# Mutating a nanobody against ribonuclease H

The target is ribonuclease H from an unclassified Chloroflexota bacterium: MIEIYTDGACKGNPGKGGWAAIIINQGNKSLISGANEHTTNNKMELTAVIRALETLVPGQTATVFSDSQYVINSITRNWKRNANLELWKEFDLLNQNLTVTWKWVKGHSGHALNEEADQLANKEVEKMNNKTT

The starting nanobody, numbered sequentially along its chain, is: QVQLVESGGGLVQAGGSLRLSCAASGSVLSVLEMGWYRQAPGKQREVVATSSDDGTTDYADSVKGRFTISRDNDKNTVDLQMNNLKPEDTADYYCRALFSFSDTTFTFYWGQGTQVTVSS

This is the structural model for those sequences.
């Protein structure tokens, strides 16, 4: 069983952003993250998902926990994907080769690993603000 | 515990028609999007048509005007009427459905596929 906890952050919208994913695979924990100098919150939320799915092998089963209404509703409802079209194309190619259960979690509702992913995403934003190294 | 069963594939001459059918079953709260995908030899799987539980449909440009997706929400079935078939429509056709197990838990499932061969 693979569990994935994703979050994105953006200071301004658009602005400096960060994304993170925590991947639990049979008790093993992996963390991935990244930053973007000029982006949106929704783009970072989606990027976190895409980068996490890229770590999986075709045919694998996973559960993705996201607090992003944009991501979850774009997958589960008829929200038109009018933005981030290249990212959604990338998502679709990955998702159709996997068996993913999507779980929406309410933001700031105490889901520990989603809160950790949030902290990691915000650290990526803070690193950009303090980039002198 | 959930199941998608496709039917209706086969061999047909160019210009002909086929109707594919897919039935979704299982212990779920609801079935949201249902759709048809295809994969030709040596190519990536591509979306053909989708139908949401609210009646919204979408089609790949290559099939618009020739294919019609229809859905029965009471039976959770989705059909694909394929008219004016061309050799390039030859592929394995897969049903996909998005199952809702609760207000917060959703999973895509695939059928086993049905072969469509269009001869010239």
């Amino acid at each position: 069983m693979i569990e994935i906890y994703t979050d994105g952050a953006c200071k301004g919208n658009p602005g400096k952003g960060g994304w993170a994913a925590i991947i639990i695979n049979q008790g093993n924990k992996s963390l991935i993250s990244g930053a973007n100098e000029h982006t949106t919150n929704n783009k970072m939320e989606l990027t976190a998902v895409i980068r996490a799915l890229e770590t999986l092998v075709p045919g694998q089963t996973a559960t993705v926990f996201s607090d992003s209404q944009y991501v979850i509703n774009s997958i589960t409802r008829n929200w038109k994907r009018n933005a981030n079209l290249e990212l959604w194309k990338e998502f679709d190619l990955l998702n159709q080769n996997l068996t993913v259960t999507w779980k929406w979690v309410k933001g700031h509702s105490g889901h520990a690993l989603n809160e950790e992913a949030d902290q990691l995403a915000n650290k990526e934003v803070e690193k950009m603000n303090n980039k002198t190294t | 515990q959930v199941q998608l069963v496709e039917s209706g594939g086969g061999l047909v001459q160019a210009g002909g028609s086929l109707r594919l059918s897919c039935a979704a079953s299982g212990s779920v709260l609801s079935v949201l999007e249902m759709g048809w995908y295809r994969q030709a030899p040596g190519k990536q799987r591509e979306v053909v048509a989708t139908s949401s539980d609210d009646g919204t449909t979408d089609y790949a440009d290559s099939v618009k005007g020739r294919f019609t997706i229809s859905r029965d929400n009471d039976k959770n079935t989705v059909d694909l009427q394929m008219n004016n078939l061309k050799p390039e429509d030859t592929a394995d056709y897969y049903c996909r459905a998005l199952f809702s197990f609760s207000d917060t838990t959703f999973t895509f499932y695939w059928g086993q596929g049905t072969q469509v061969t269009v001869s010239s």

All structures and binding outcomes here are computer predictions, not measurements.

## Mutant 1

What happens with histidine in place of Thr104 and isoleucine in place of Thr107? These CDR3 threonines lie along a target strand, hydrogen-bonding to its Trp104 backbone and its Thr101, respectively.

The mutant underperforms the starting design in silico and has no reliable pose. Losing the hydroxyl at 107 may cost a hydrogen bond.

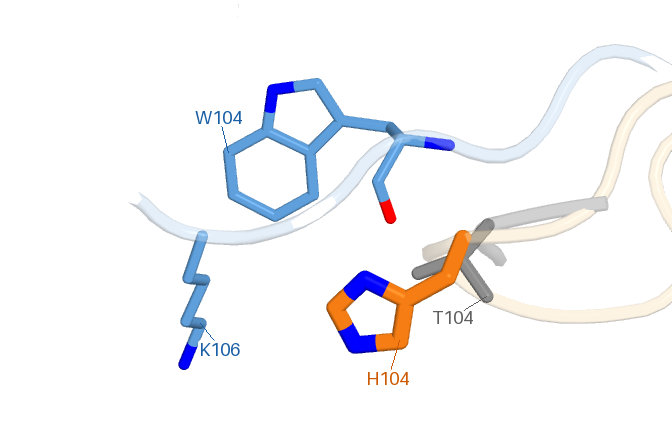
Histidine in place of Thr104 near target Trp104 and Lys106, with the old side chain gray, the new orange and the target blue. In every panel, a dashed line is a polar contact in that particular model; the text goes by what most predictions agree on, which may be fewer bonds.

## Mutant 2

How does CDR3 fare with glutamine in place of Arg96, aspartate in place of Thr107 and leucine in place of Phe108? The originals respectively graze target Asn95, bond to Thr101 and rest on Ile75.

This is a poorer predicted binder, with uncertain placement. Removing a positive charge, adding a negative one or losing the ring could each contribute.

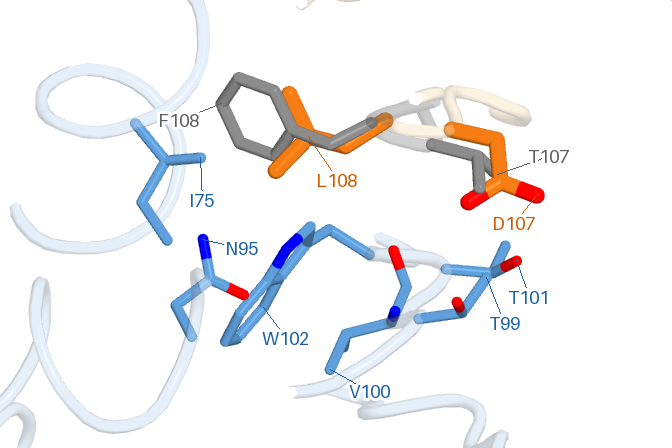
Leucine in place of Phe108 and aspartate in place of Thr107, overlaid on the earlier pose near target Ile75 and Thr101.

## Mutant 3

What about isoleucine in place of Thr104 and asparagine in place of Thr107, the residues facing target Trp104 and Thr101?

The pair is computed to be unfavorable, and no convincing complex forms. Asparagine stays polar but lacks threonine's strand-favoring branched shape, which may matter here.

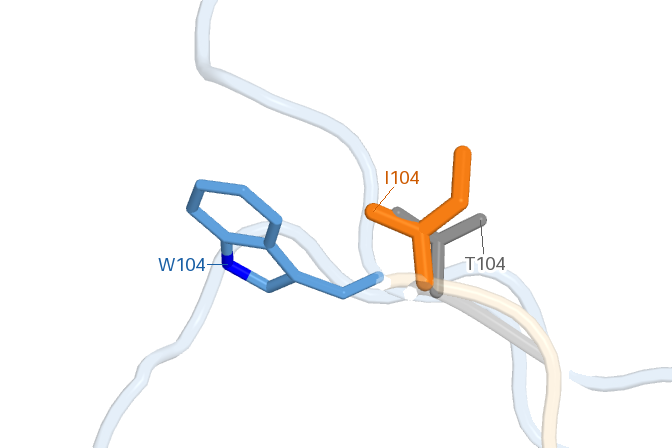
Isoleucine in place of Thr104, beside target Trp104.

## Mutant 4

What follows from phenylalanine in place of Asp54, leucine in place of Thr104 and tyrosine in place of Thr107? Asp54, in CDR2, hydrogen-bonds to the target's loop residue Asn78, while the threonines meet its strand.

Together they are predicted to diminish binding, leaving the pose unresolved. Three small polar side chains become bulkier, perhaps crowding the interface.

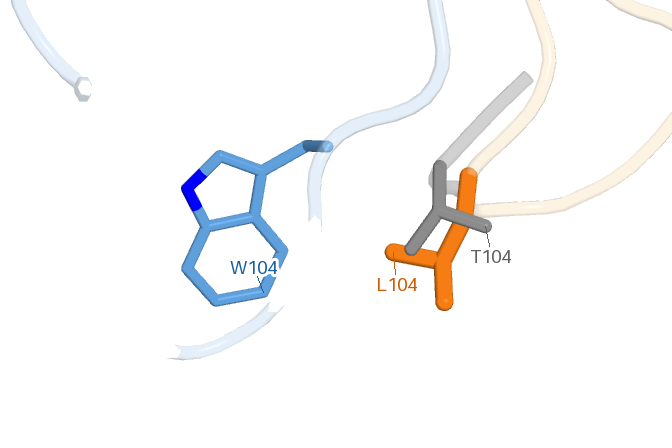
Leucine in place of Thr104, overlaid on the earlier pose beside target Trp104.

## Mutant 5

What is the effect of alanine in place of Thr56 and methionine in place of Leu98? Thr56, in CDR2, brushes target Asn78, and Leu98, in CDR3, leans on the helical Thr76.

The mutant underperforms in silico, without a dependable pose. Alanine cannot offer a side-chain hydrogen bond, and flexible methionine may fit the helix less snugly.

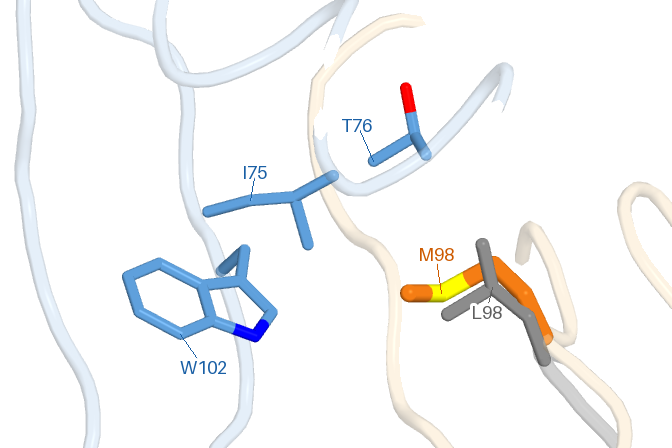
Methionine in place of Leu98, near target Ile75, Thr76 and Trp102.

## Mutant 6

How do tyrosine in place of Ser52, glutamate in place of Asp54 and asparagine in place of Thr105 perform? The first two originals hydrogen-bond to target Asn78, and Thr105 lies against Lys103.

They yield a poorer predicted binder that the model cannot place securely. Longer CDR2 side chains may overshoot Asn78.

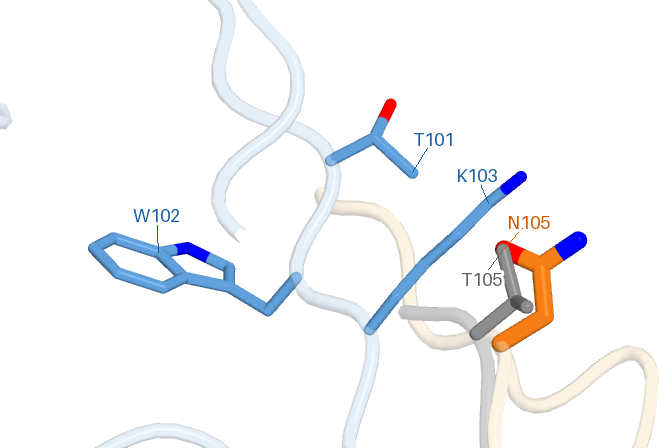
Asparagine in place of Thr105, near target Thr101, Trp102 and Lys103.

## Mutant 7

What comes of glycine in place of Leu98 and leucine in place of Phe108, which contact the target's helical Thr76 and Ile75?

The combination is computed to be unfavorable, with no trustworthy pose. Both mutations remove nonpolar surface, plausibly leaving the helix poorly covered.

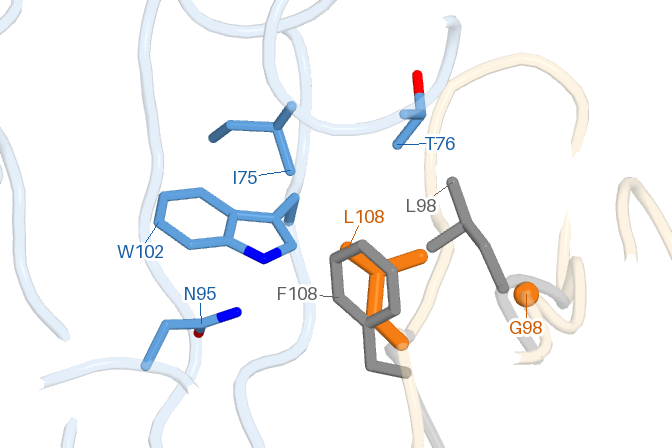
Leucine in place of Phe108 and glycine in place of Leu98, near target Ile75 and Thr76.

## Mutant 8

What happens with glutamine in place of Glu33 and tryptophan in place of Phe106? Glu33, in CDR1, has no lasting target contact. Phe106 rests on target Thr76 and pairs its backbone with Trp102.

The mutant far outperforms the starting design in silico and becomes the incumbent. Trp106 keeps the backbone bond and packs against target Ile72, Thr76, Trp102 and Trp104, suggesting that its larger ring fills a nonpolar patch between helix and strand. Gln33 gains no steady contact, but its contribution cannot be separated.

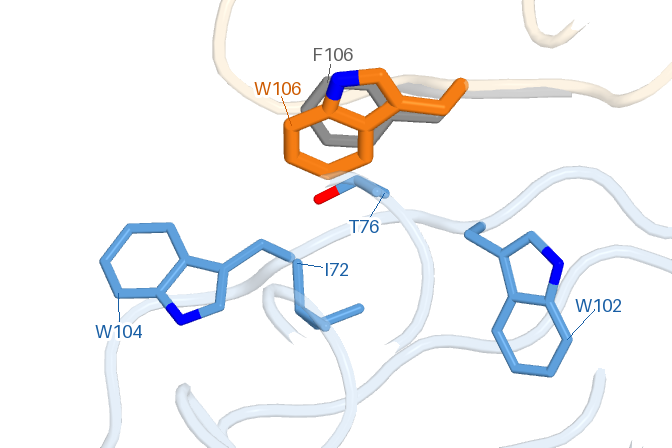
Tryptophan in place of Phe106, among target Ile72, Thr76, Trp102 and Trp104.

## Mutant 9

How does CDR2 respond to glycine in place of Ser52 and asparagine in place of Asp58? In the incumbent, Ser52 sits against target Asn78, while Asp58 has no stable contact.

Predicted binding is essentially unchanged, so the incumbent stays. Both new residues only skim Asn78, suggesting that the serine side chain is dispensable here.

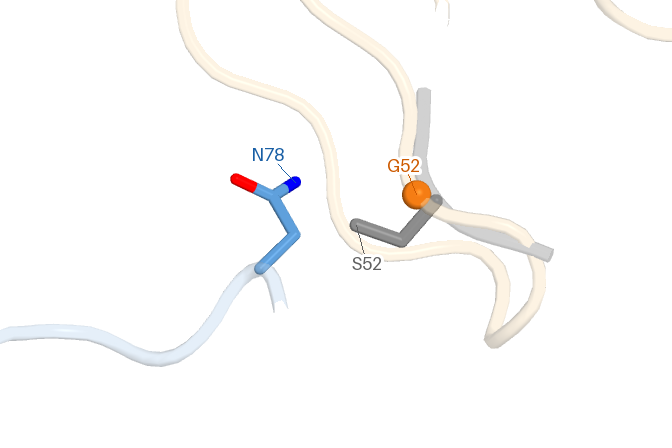
Glycine in place of Ser52, beside target Asn78.

## Mutant 10

What about aspartate in place of Thr105, which touches target Lys103, and glutamine in place of Trp106, which spans helix and strand?

This is a much poorer predicted binder, lacking a credible pose. Polar glutamine probably cannot replace the ring's packing, though aspartate may also be responsible.

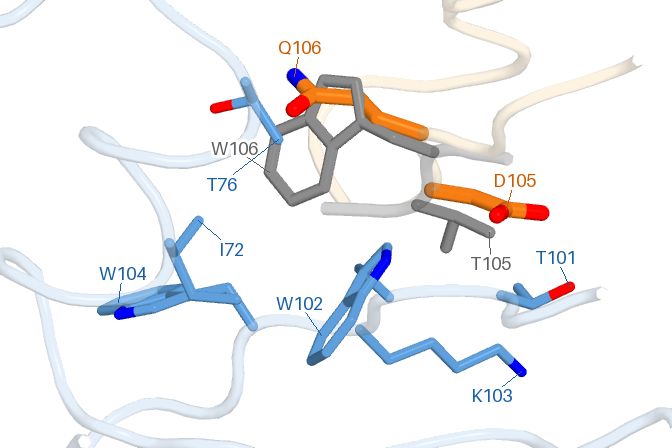
Glutamine in place of Trp106 and aspartate in place of Thr105, overlaid on the earlier pose near target Trp102, Lys103 and Trp104.

## Mutant 11

What results from asparagine in place of Arg96 and glycine in place of Phe108? Binder Arg96 now lies against target Gln96, and Phe108 grazes Ile75, Asn95 and Val100.

The mutations are predicted to diminish binding sharply. Asn96 loses touch with the target, while Gly108 pairs its backbone with target Val100. Binder Arg45 trades its backbone bond to target Gln96 for packing, and binder Gln44 and Tyr109 reach target Leu93 and Thr99. These additions apparently cannot make up for two large side chains.

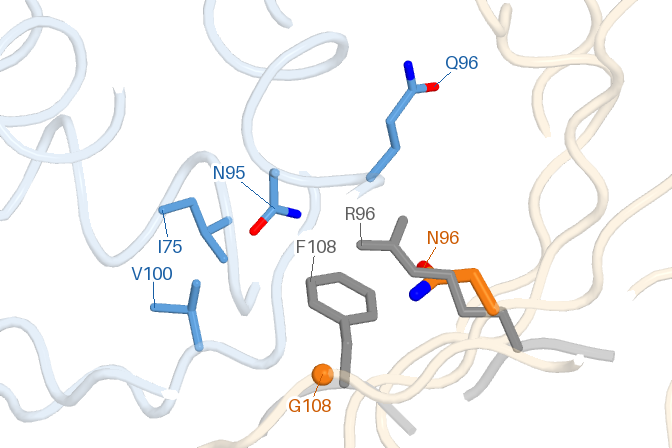
Glycine in place of Phe108 and asparagine in place of Arg96, near target Ile75, Asn95, Gln96 and Val100.

## Mutant 12

How do aspartate in place of Ser52 and aspartate in place of Thr105 fare, where the originals contact target Asn78 and Lys103?

The pair is computed to be strongly unfavorable, with no settled pose. Aspartate might attract the lysine, but its poor strand propensity could outweigh that. The charge at 52 is another suspect.

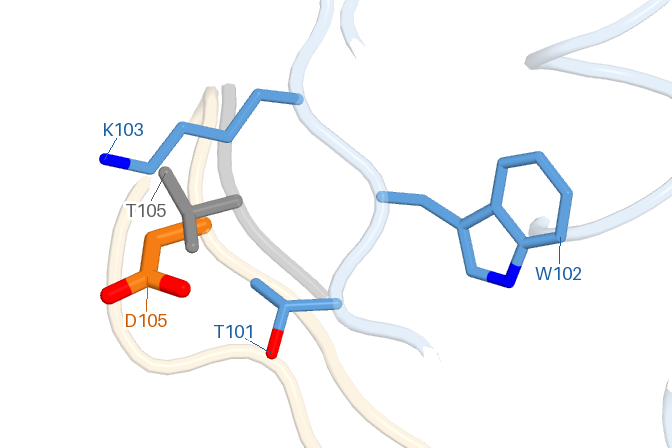
Aspartate in place of Thr105, overlaid on the earlier pose near target Lys103.

## Mutant 13

What follows from serine in place of Arg96, tyrosine in place of Thr104 and leucine in place of Phe108? The originals respectively meet target Gln96, pair with the Trp104 backbone and lightly touch Ile75, Asn95 and Val100.

The mutant underperforms badly in silico and cannot be positioned reliably. Changes at both ends of the strand pairing may unsettle CDR3.

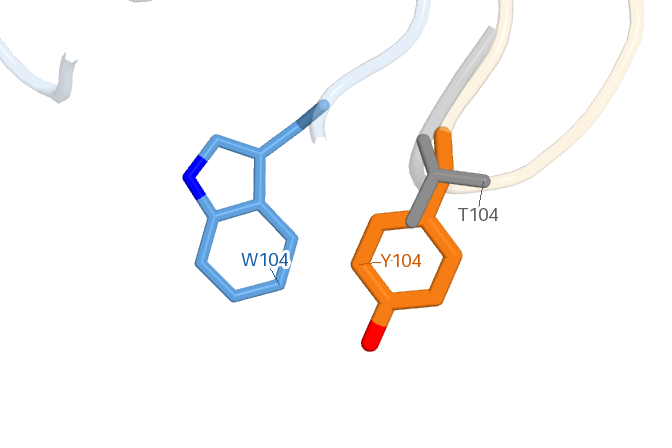
Tyrosine in place of Thr104, beside target Trp104.

## Mutant 14

What happens with glycine in place of Ser52, serine in place of Thr56 and asparagine in place of Asp58? Ser52 contacts target Asn78, Thr56 brushes it and Asp58 has no steady partner.

This better predicted binder becomes the incumbent. Ser56 hydrogen-bonds to Asn78, which Gly52 and Asn58 skim, and framework Trp110 gains a bond to the target's Gln96 backbone. Only Ser56 distinguishes this from mutant 9, so it earns the credit in this background. Dropping the methyl group may free the hydroxyl to reach Asn78.

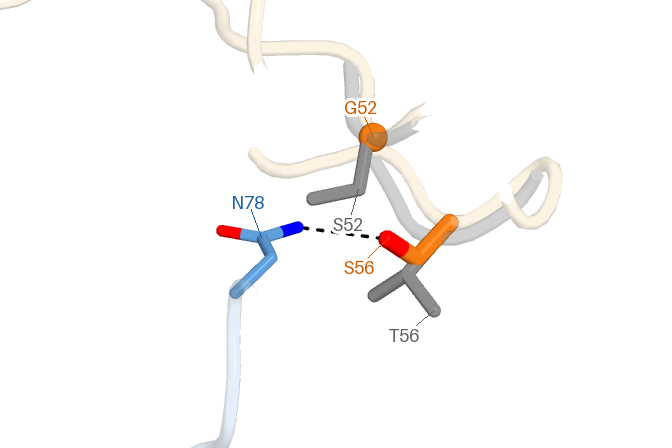
Serine in place of Thr56 and glycine in place of Ser52, beside target Asn78.

## Mutant 15

What is the effect of phenylalanine in place of Val28 in CDR1 and tryptophan in place of Phe101 in CDR3? Neither original consistently touches the target.

The pair is predicted to boost binding and is carried forward. Neither new ring makes a steady target contact, so contacts do not explain the gain.

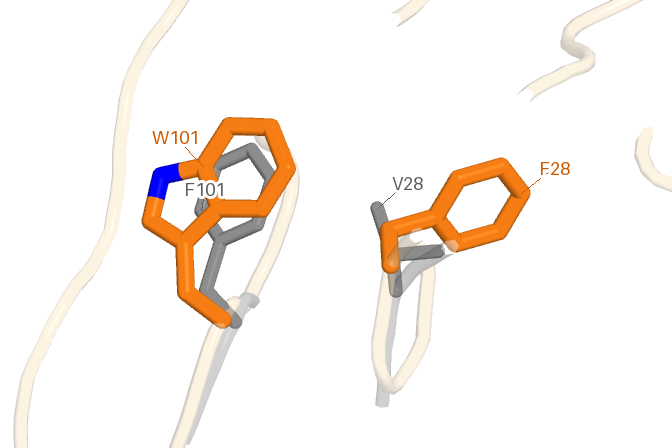
Phenylalanine in place of Val28 and tryptophan in place of Phe101, with no target residue close enough to draw.

## Mutant 16

How do leucine in place of Thr107 and threonine in place of Phe108 perform? Thr107 hydrogen-bonds to target Thr101, and Phe108 grazes Ile75, Asn95, Thr99 and Val100.

The mutant underperforms the incumbent in silico. Leu107 still packs against target Thr101 but loses the hydrogen bond, while Thr108 bonds to the Val100 backbone. Binder Leu32, Tyr37 and Leu98 gain contacts with target Thr76, Gln96 and Ile75, respectively. The lost hydroxyl, the lost ring or both may outweigh these gains.

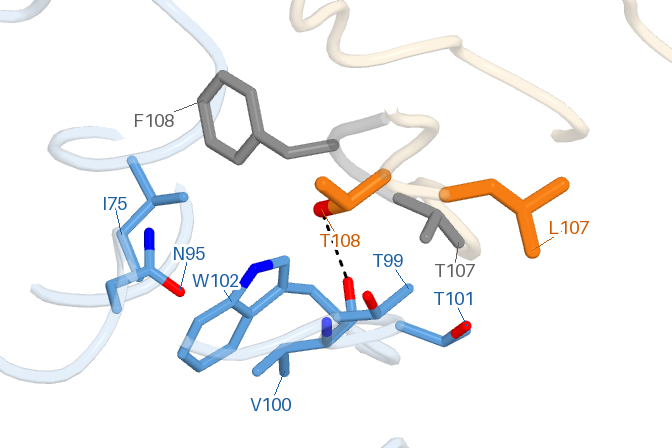
Leucine in place of Thr107 and threonine in place of Phe108, near target Ile75, Val100 and Thr101.

## Mutant 17

What comes of aspartate in place of Ser56 and proline in place of Thr105? Ser56 now only brushes target Asn78, while Thr105 hydrogen-bonds to Lys103.

The mutations are computed to be highly unfavorable, and the pose is uncertain. Proline lacks a hydroxyl and may distort the strand pairing, though aspartate could share the blame.

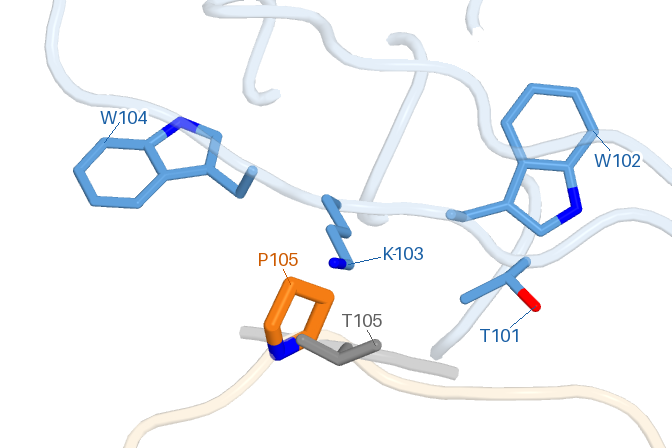
Proline in place of Thr105, near target Thr101, Trp102, Lys103 and Trp104.

## What the predictions favor

Mutant 15 is the best overall, a far better predicted binder than the starting design, with a confidently modelled interface: QVQLVESGGGLVQAGGSLRLSCAASGSFLSVLQMGWYRQAPGKQREVVATSGDDGSTNYADSVKGRFTISRDNDKNTVDLQMNNLKPEDTADYYCRALFSWSDTTWTFYWGQGTQVTVSS

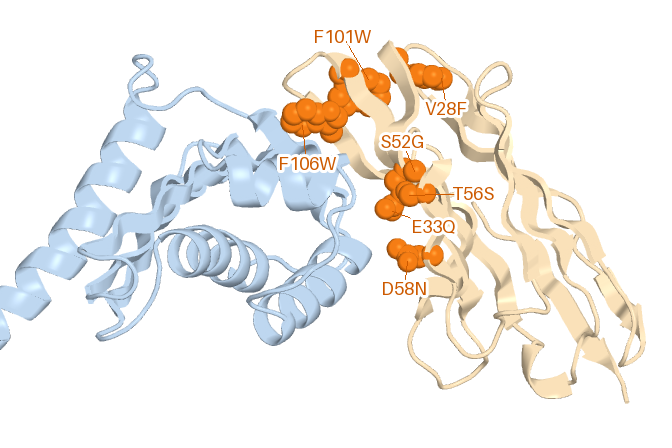
The final complex, with the target pale blue, the binder pale orange and side chains differing from the start as orange spheres.

The predictions favor a CDR3 that pairs its backbone with target Trp102 and Trp104 and sets a large aromatic residue, Trp106, against those tryptophans, Ile72 and Thr76. Small hydroxyl-bearing residues flank it: binder Thr104 and Thr105 bond to target Lys103, and Thr107 to Thr101. Nonpolar Leu98 covers target Thr76, and framework Trp110 holds Gln96. Target Asn78 seems to suit compact or neutral polar partners, including Ser56 and Gln33, which hydrogen-bonds to it in the final model.

The predictions argue against replacing those three CDR3 threonines, shrinking binder Arg96, Trp106 or Phe108, or adding bulk or charge beside target Asn78. Each such change came with others, so these cautions remain inferences.